# Nanobody mutations against a DUF6894 family protein

The target was a DUF6894 family protein from Phenylobacterium sp. Its site combined a helical surface with neighboring strand and loop residues, placing aromatic and aliphatic side chains among mostly acidic charges. All structures and binding effects here were predicted by a model, and none was measured experimentally.

Target sequence: MPRYFFHGRDGRTFKDDEGTELPDDASARIEAARVLGQLVNEWPSQAWEDDPFQITVTDETGLTVFVLDLAAIAYGVKPPIEPPPAEGSDSPKRGDPP

Starting nanobody: QVQLQESGGGLVQAGDSLRLSCAASGRTLGIPNYGWFRQAPGKEREFVAGINVILERAHYADFVKGRFTISRDNVKNTVYLQMNSLKPEDTAVYYCAASSDRDFSSSPEAFDYWGQGTQVTVSS

Predicted complex (target, then binder):
Amino acid sequence: MPRYFFHGRDGRTFKDDEGTELPDDASARIEAARVLGQLVNEWPSQAWEDDPFQITVTDETGLTVFVLDLAAIAYGVKPPIEPPPAEGSDSPKRGDPP
Amino acid sequence: QVQLQESGGGLVQAGDSLRLSCAASGRTLGIPNYGWFRQAPGKEREFVAGINVILERAHYADFVKGRFTISRDNVKNTVYLQMNSLKPEDTAVYYCAASSDRDFSSSPEAFDYWGQGTQVTVSS
């Protein structure tokens, strides 16, 4: 039975070193959706961040089988006319070194 | 921070079953790893069972040998340890622990949060 590995955001959120035996790629897609659901349940506000959840599924050789991305889109939000200044202030946002 | 409250301990006879509960409250978001440890008098705290809630994977110490099962109720934010076929050697204080690490580890040093413990006593 093939073994699939379910990694969060290229391993940054978590890396699956153990894997799960599943009969086929279709079963792996279902499992990836379940794992994504658990990420959203655990970190619901992160689903709305600039870099939301992604599941990368690999096989035993490390080859990527597929990627599952979460997309969250808010409609009716007007962009600012100018971007607000960065909060926290110490960033070298203007390109000058500190 | 997260607070962990164990319950379900008590005095039982060998061969009996017990179910321990660990209710997690406070800032539980971002805590993917939960575990049960135990400590008998004069011994070091040892890993019993753990669960990663993202991958829904359970981990067991070798001495468990299929007698214990860890599970979680996501709605109640509660982790359970079902202990079957209890032996006098299982007598200990059982602790619930939680870790914000991404990856699961059975090492006690990997766990940031600990409950107060619940006594399990198995008489022969």

Numbering ran sequentially along each chain, not by an antibody scheme. In the starting design, the first lead, CDR1 lay against target Glu42 to Pro44, CDR2 spanned the helix and the stretch from Phe14 to Thr20, and CDR3 reached target Thr13.

1. Gly30Leu/Leu55Met ranked far lower than the starting design. In CDR1, Gly30 had hydrogen-bonded through its backbone to target Glu42. In CDR2, Leu55 had rested against target Phe14, Asp16 and Val35, with a backbone hydrogen bond to Arg34. The variant could not be placed reliably, leaving its contacts unknown.

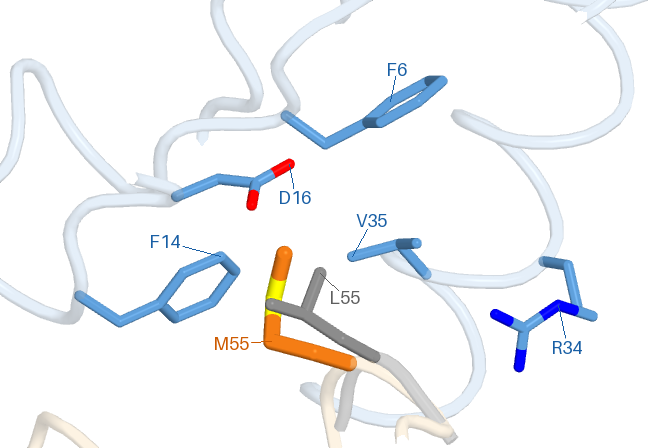
Leu55Met overlaid on the earlier pose near target Phe14, Asp16 and Val35, with the old side chain gray, the new one orange and target residues blue. The close-ups each come from a single predicted structure, whose polar contacts are dashed; only those that persist from model to model count as bonds in the text.

2. Gly30Thr/Arg102Lys was a much poorer predicted binder. It enlarged the glycine beside target Glu42 and shortened the CDR3 arginine that had touched target Thr13. No dependable pose emerged. Position 30 may have needed glycine's backbone freedom, although neither of its replacements so far had come alone.

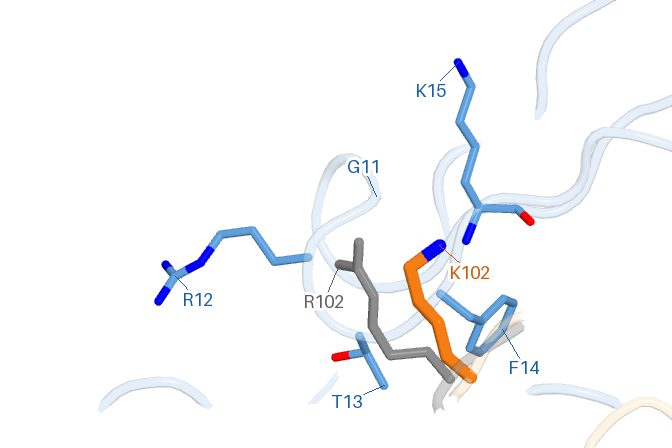
Arg102Lys overlaid on the earlier pose near target Arg12, Thr13 and Phe14.

3. With Ile54Leu/Arg57Ile, the modelled interaction got far weaker. In CDR2, Ile54 had nestled among target Phe14, Gln38, Leu39, Glu42 and Trp43, while Arg57 had formed a salt bridge with target Asp16 and a hydrogen bond with Thr20. An isoleucine side chain could supply neither polar interaction, a plausible cost, though the new pose was uncertain.

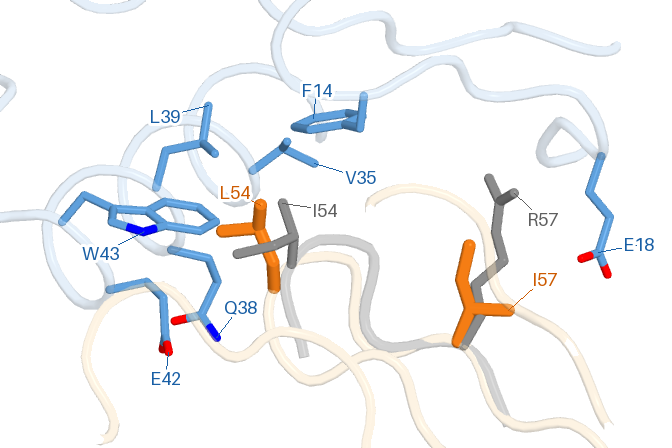
Ile54Leu/Arg57Ile overlaid on the earlier pose near target Phe14, Glu18, Leu39 and Trp43.

4. Ile54His/Glu56Arg was computed to be strongly unfavorable. Binder Glu56 had paired with target Arg34, so arginine risked charge repulsion, while histidine brought polarity to the largely hydrophobic surroundings of Ile54. Without a reliable pose, both explanations remained inferences.

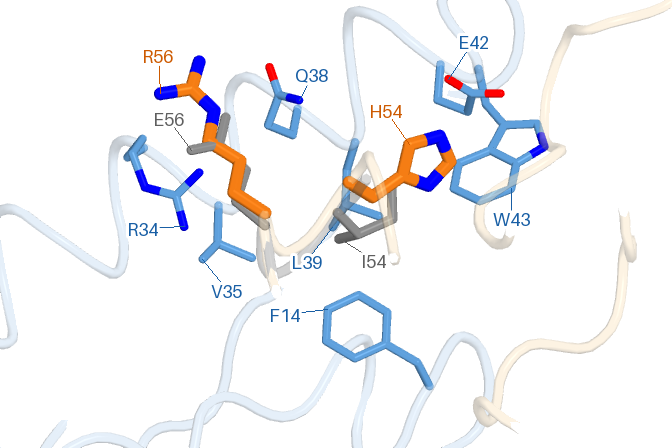
Ile54His/Glu56Arg overlaid on the earlier pose near target Arg34, Leu39 and Trp43.

5. Leu55Val/Arg102Leu sent computed binding far down, and the starting design remained the current lead. The shorter valine may have fallen short of target Phe14, Asp16 and Val35, and position 102 lost its charge beside target Thr13. No trustworthy placement was available to show what mattered.

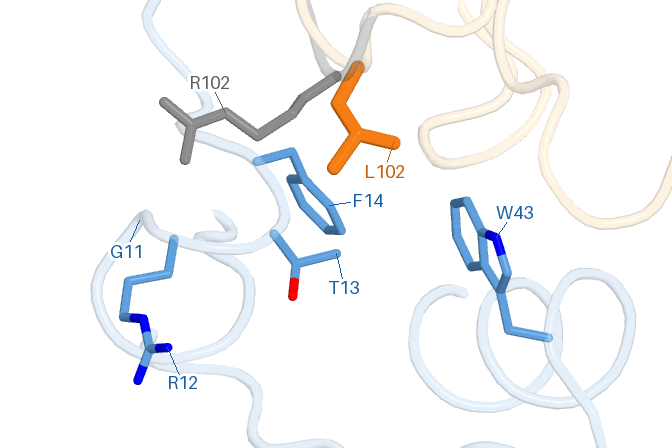
Arg102Leu overlaid on the earlier pose near target Thr13, Phe14 and Trp43.

6. Pro32Tyr/Arg102Met ranked higher and became the current lead. In CDR1, Pro32 had touched only target Trp43, whereas Tyr32 also reached Phe14. Binder Met102 kept the contact with target Thr13 and likewise added Phe14. Fuller coverage of these aromatic rings probably outweighed the loss of binder Gly30's hydrogen bonds, though neither mutation could be credited alone. Binder Leu29 also moved from target Pro44 to Trp43 and Gln46.

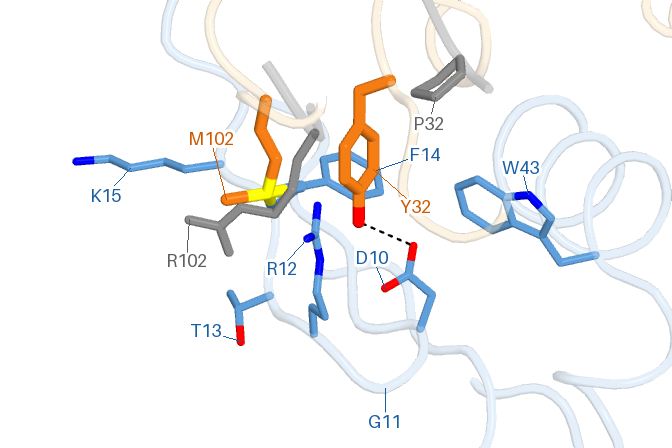
Pro32Tyr/Arg102Met beside target Thr13, Phe14 and Trp43.

7. Leu29Phe/Glu56Tyr/Arg57His was a poorer predicted binder than the current lead. Phe29 kept leucine's partners, but Tyr56 lost the salt bridge to target Arg34. His57 hydrogen-bonded to target Glu18 while giving up the bridge to Asp16, and binder Leu55 lost its backbone bond to target Arg34. Looser CDR2 anchoring seemed the likely cause.

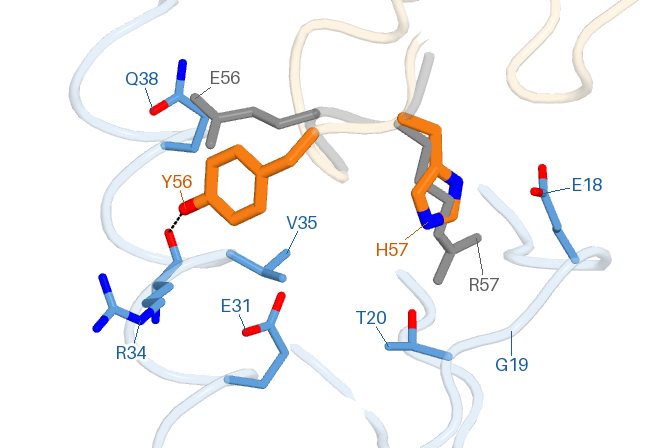
Glu56Tyr/Arg57His beside target Glu18, Arg34 and Gln38.

8. Arg57Ser/Asp103Gln made the modelled interaction much weaker. Ser57 retained none of arginine's contacts with target Asp16, Glu18 and Gly19. In CDR3, Gln103 removed a negative charge near target Asp17 but only grazed Glu18. The pose shifted and binder Leu55 lost its hold on target Arg34 and Val35, suggesting that Arg57 had helped position CDR2.

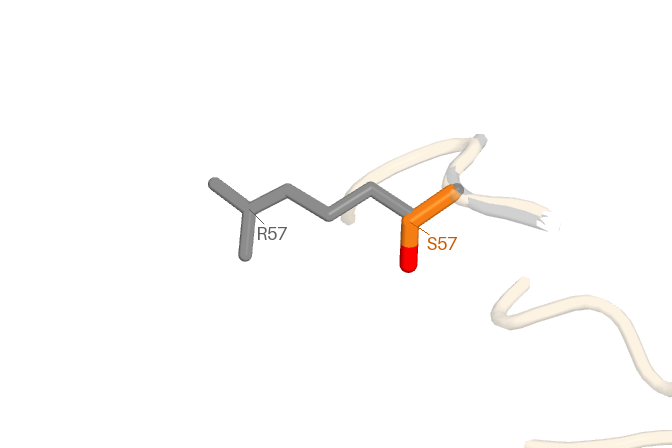
Arg57Ser with the old binder overlaid on the new pose and no target residue near enough to draw.

9. Computed binding went down with Ile31Thr/Tyr32Arg/Ile54Leu. Binder Arg32 traded aromatic packing for salt bridges to target Asp10 and Glu42, while approaching the like-charged Arg12. Leu54 gained target Val35 but lost Glu42 and Trp43, and Thr31 gave up a faint touch on that tryptophan. All three positions thus left target Trp43, which the new bridges apparently could not offset.

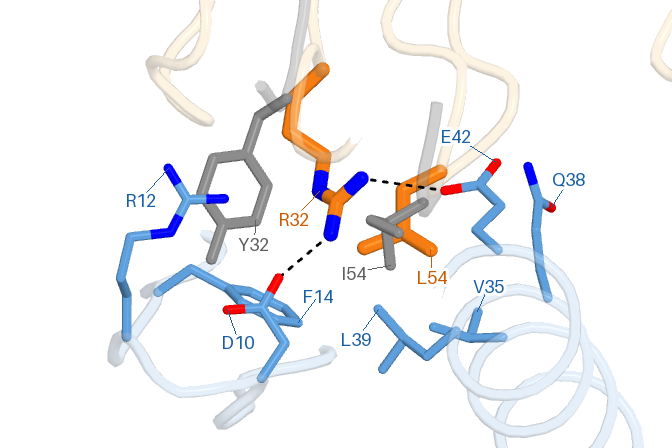
Tyr32Arg/Ile54Leu beside target Asp10, Arg12, Phe14 and Glu42.

10. Ile54Asp/Asp103Tyr ranked far lower. The nanobody adopted a different pose, in which Asp54 touched only target Trp43 and Tyr103 lay against target Phe14, Val35, Gln38 and Leu39. The cost of burying a carboxylate near target Glu42 may have driven position 54 from its seat.

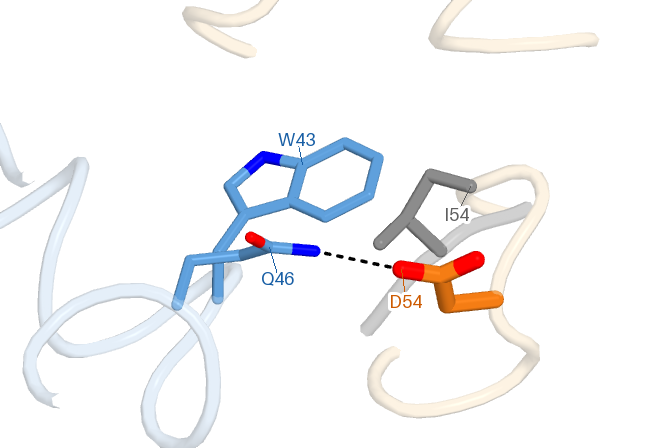
Ile54Asp near target Trp43 and Gln46, with the old binder overlaid on the new pose.

11. Val53Ile/Glu56Gly was computed to be favorable, and both CDR2 mutations joined the current lead. Ile53 kept valine's backbone hydrogen bond to target Gln38 and its packing against Glu42. Gly56 surrendered the salt bridge to target Arg34, yet binder Thr28 gained a hydrogen bond to target Trp43 and binder Ile54 reached target Gln38. Extra bulk at 53 or flexibility at 56 may have improved the seating.

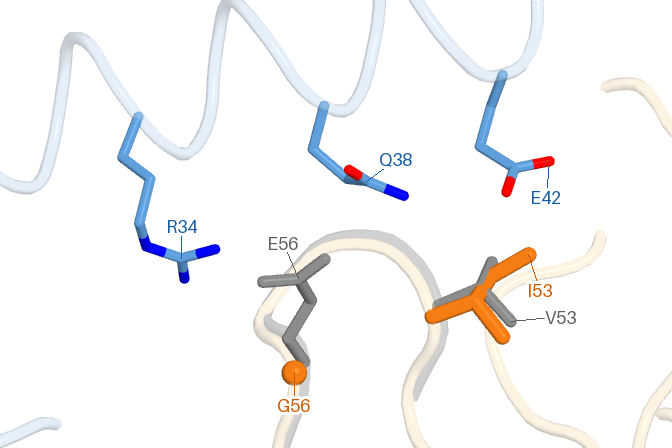
Val53Ile/Glu56Gly beside target Arg34, Gln38 and Glu42.

12. After Tyr32Lys/Ile53Val, the modelled interaction got weaker. Val53 made the same contacts as isoleucine, but Lys32 lost target Phe14 and Trp43 and found no lasting partner. Binder Thr28 also lost its hydrogen bonds to target Trp43. This pointed toward the missing tyrosine ring, without excluding an effect at 53.

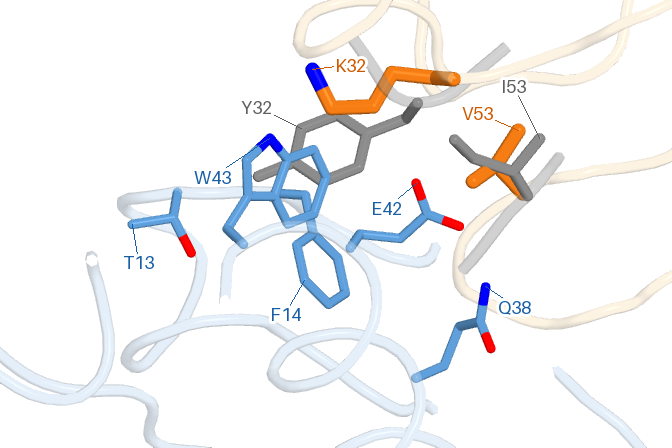
Tyr32Lys/Ile53Val beside target Phe14, Gln38, Glu42 and Trp43.

13. Gly30Asp/Ile54Leu gave a far poorer predicted binder. Gly30 had brushed target Trp43, whereas Asp30 made no stable contact, and binder Thr28 and Leu29 lost interactions too. Leu54 left target Gln38, Leu39 and Glu42 for Phe14 and Pro98, keeping Trp43. Isoleucine's branching perhaps fitted the helix better, and aspartate may have disturbed CDR1.

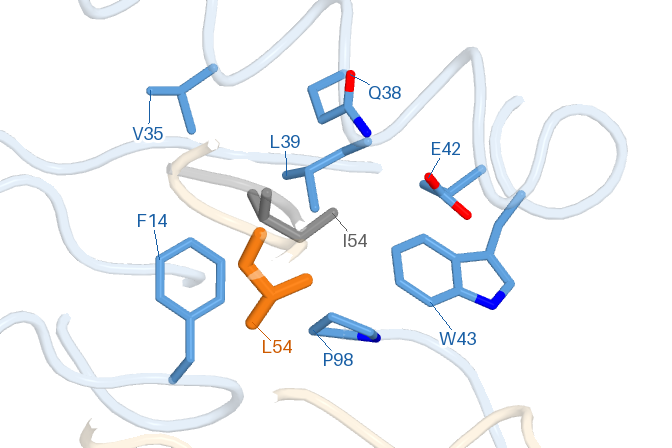
Ile54Leu among target Phe14, Leu39, Trp43 and Pro98.

14. Computed binding went up with Leu29Pro/Asp103Ser/Phe111Tyr, which became the current lead. Pro29 preserved packing against target Trp43 and Gln46. Ser103 replaced a like-charge encounter with target Asp17 by a hydrogen bond, a plausible but unisolated source of the gain. Position 111 had no lasting target contact before or after. Binder Tyr32 gained a hydrogen bond to target Asp10, while binder Thr28 lost one to target Trp43.

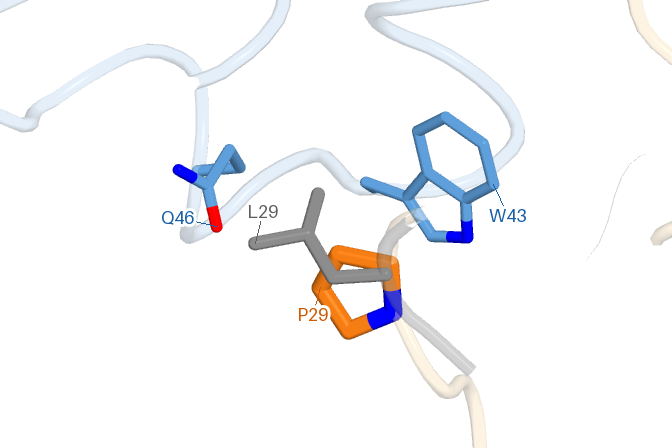
Leu29Pro beside target Trp43 and Gln46.

15. Pro29Ser/Tyr32Asp was computed to be highly unfavorable. Ser29 kept target Trp43 but lost Gln46. Asp32 abandoned target Asp10, Phe14 and Trp43 for salt bridges with Arg12 and Arg94, and binder Ser103 lost its hydrogen bond. Charge pairing again seemed a poor substitute for the ring.

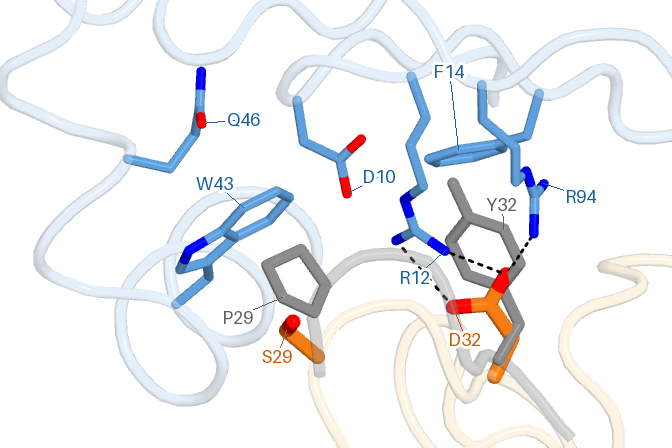
Pro29Ser/Tyr32Asp beside target Arg12, Trp43, Gln46 and Arg94.

16. Ile31Thr/Gly56Glu/Ser103Thr ranked lower than the current lead. Glu56 restored the bridge to target Arg34 and hydrogen-bonded to Gln38. However, Thr103 lost the bond to target Asp17, and binder positions 31 and 54 lost touch with target Trp43. Those losses presumably outweighed the recovered bridge.

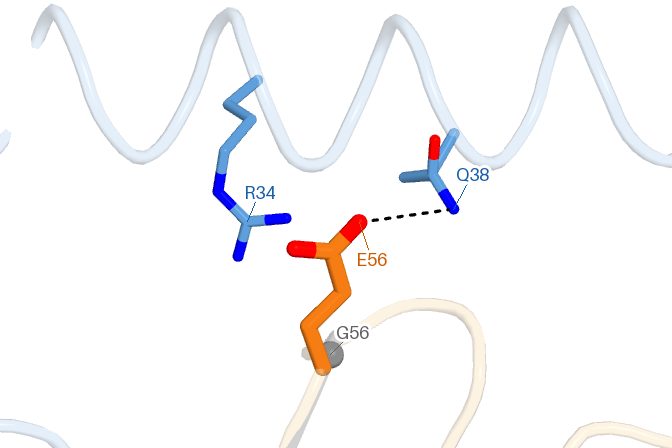
Gly56Glu beside target Arg34 and Gln38.

The best design came from trial 14 and carried Leu29Pro/Pro32Tyr/Val53Ile/Glu56Gly/Arg102Met/Asp103Ser/Phe111Tyr. It ranked far higher than the start, with a confidently predicted interface.

Final nanobody: QVQLQESGGGLVQAGDSLRLSCAASGRTPGIYNYGWFRQAPGKEREFVAGINIILGRAHYADFVKGRFTISRDNVKNTVYLQMNSLKPEDTAVYYCAASSDMSFSSSPEAYDYWGQGTQVTVSS

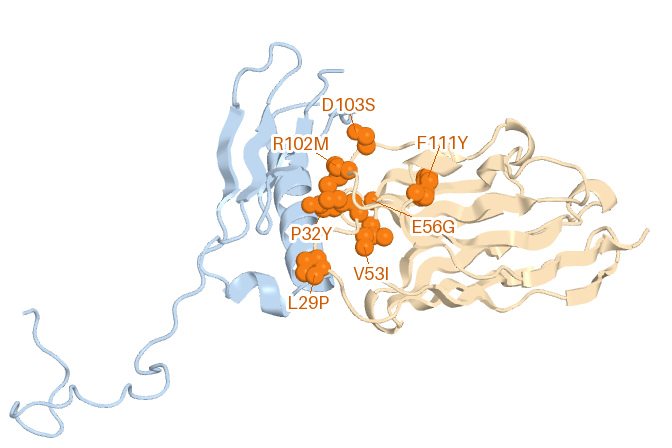
The final complex, with the target pale blue, the binder pale orange and side chains differing from the start shown as orange spheres.

The predictions favored a binder that covered target Phe14 and Trp43 with uncharged side chains: tyrosine at 32, supported by proline at 29 and methionine at 102. Along the target helix, they favored aliphatic Ile53, Ile54 and Leu55, with backbone hydrogen bonds to target Gln38 and Arg34. The acidic target loop suited positive or polar partners, with binder Arg57, Ser103 and His59 meeting Asp16, Asp17 and Glu18, respectively. Framework Arg72 and Asn74 added bonds to target Glu42 and Asn41.

The changes to avoid, all judged in combinations, were charge at binder position 32 and replacement of Gly30, Ile54, Leu55 or Arg57, even by close relatives at 54 and 55. The salt bridge from position 56 was dispensable, and variants that gained salt bridges while losing packing on target Trp43 were consistently poorer predicted binders.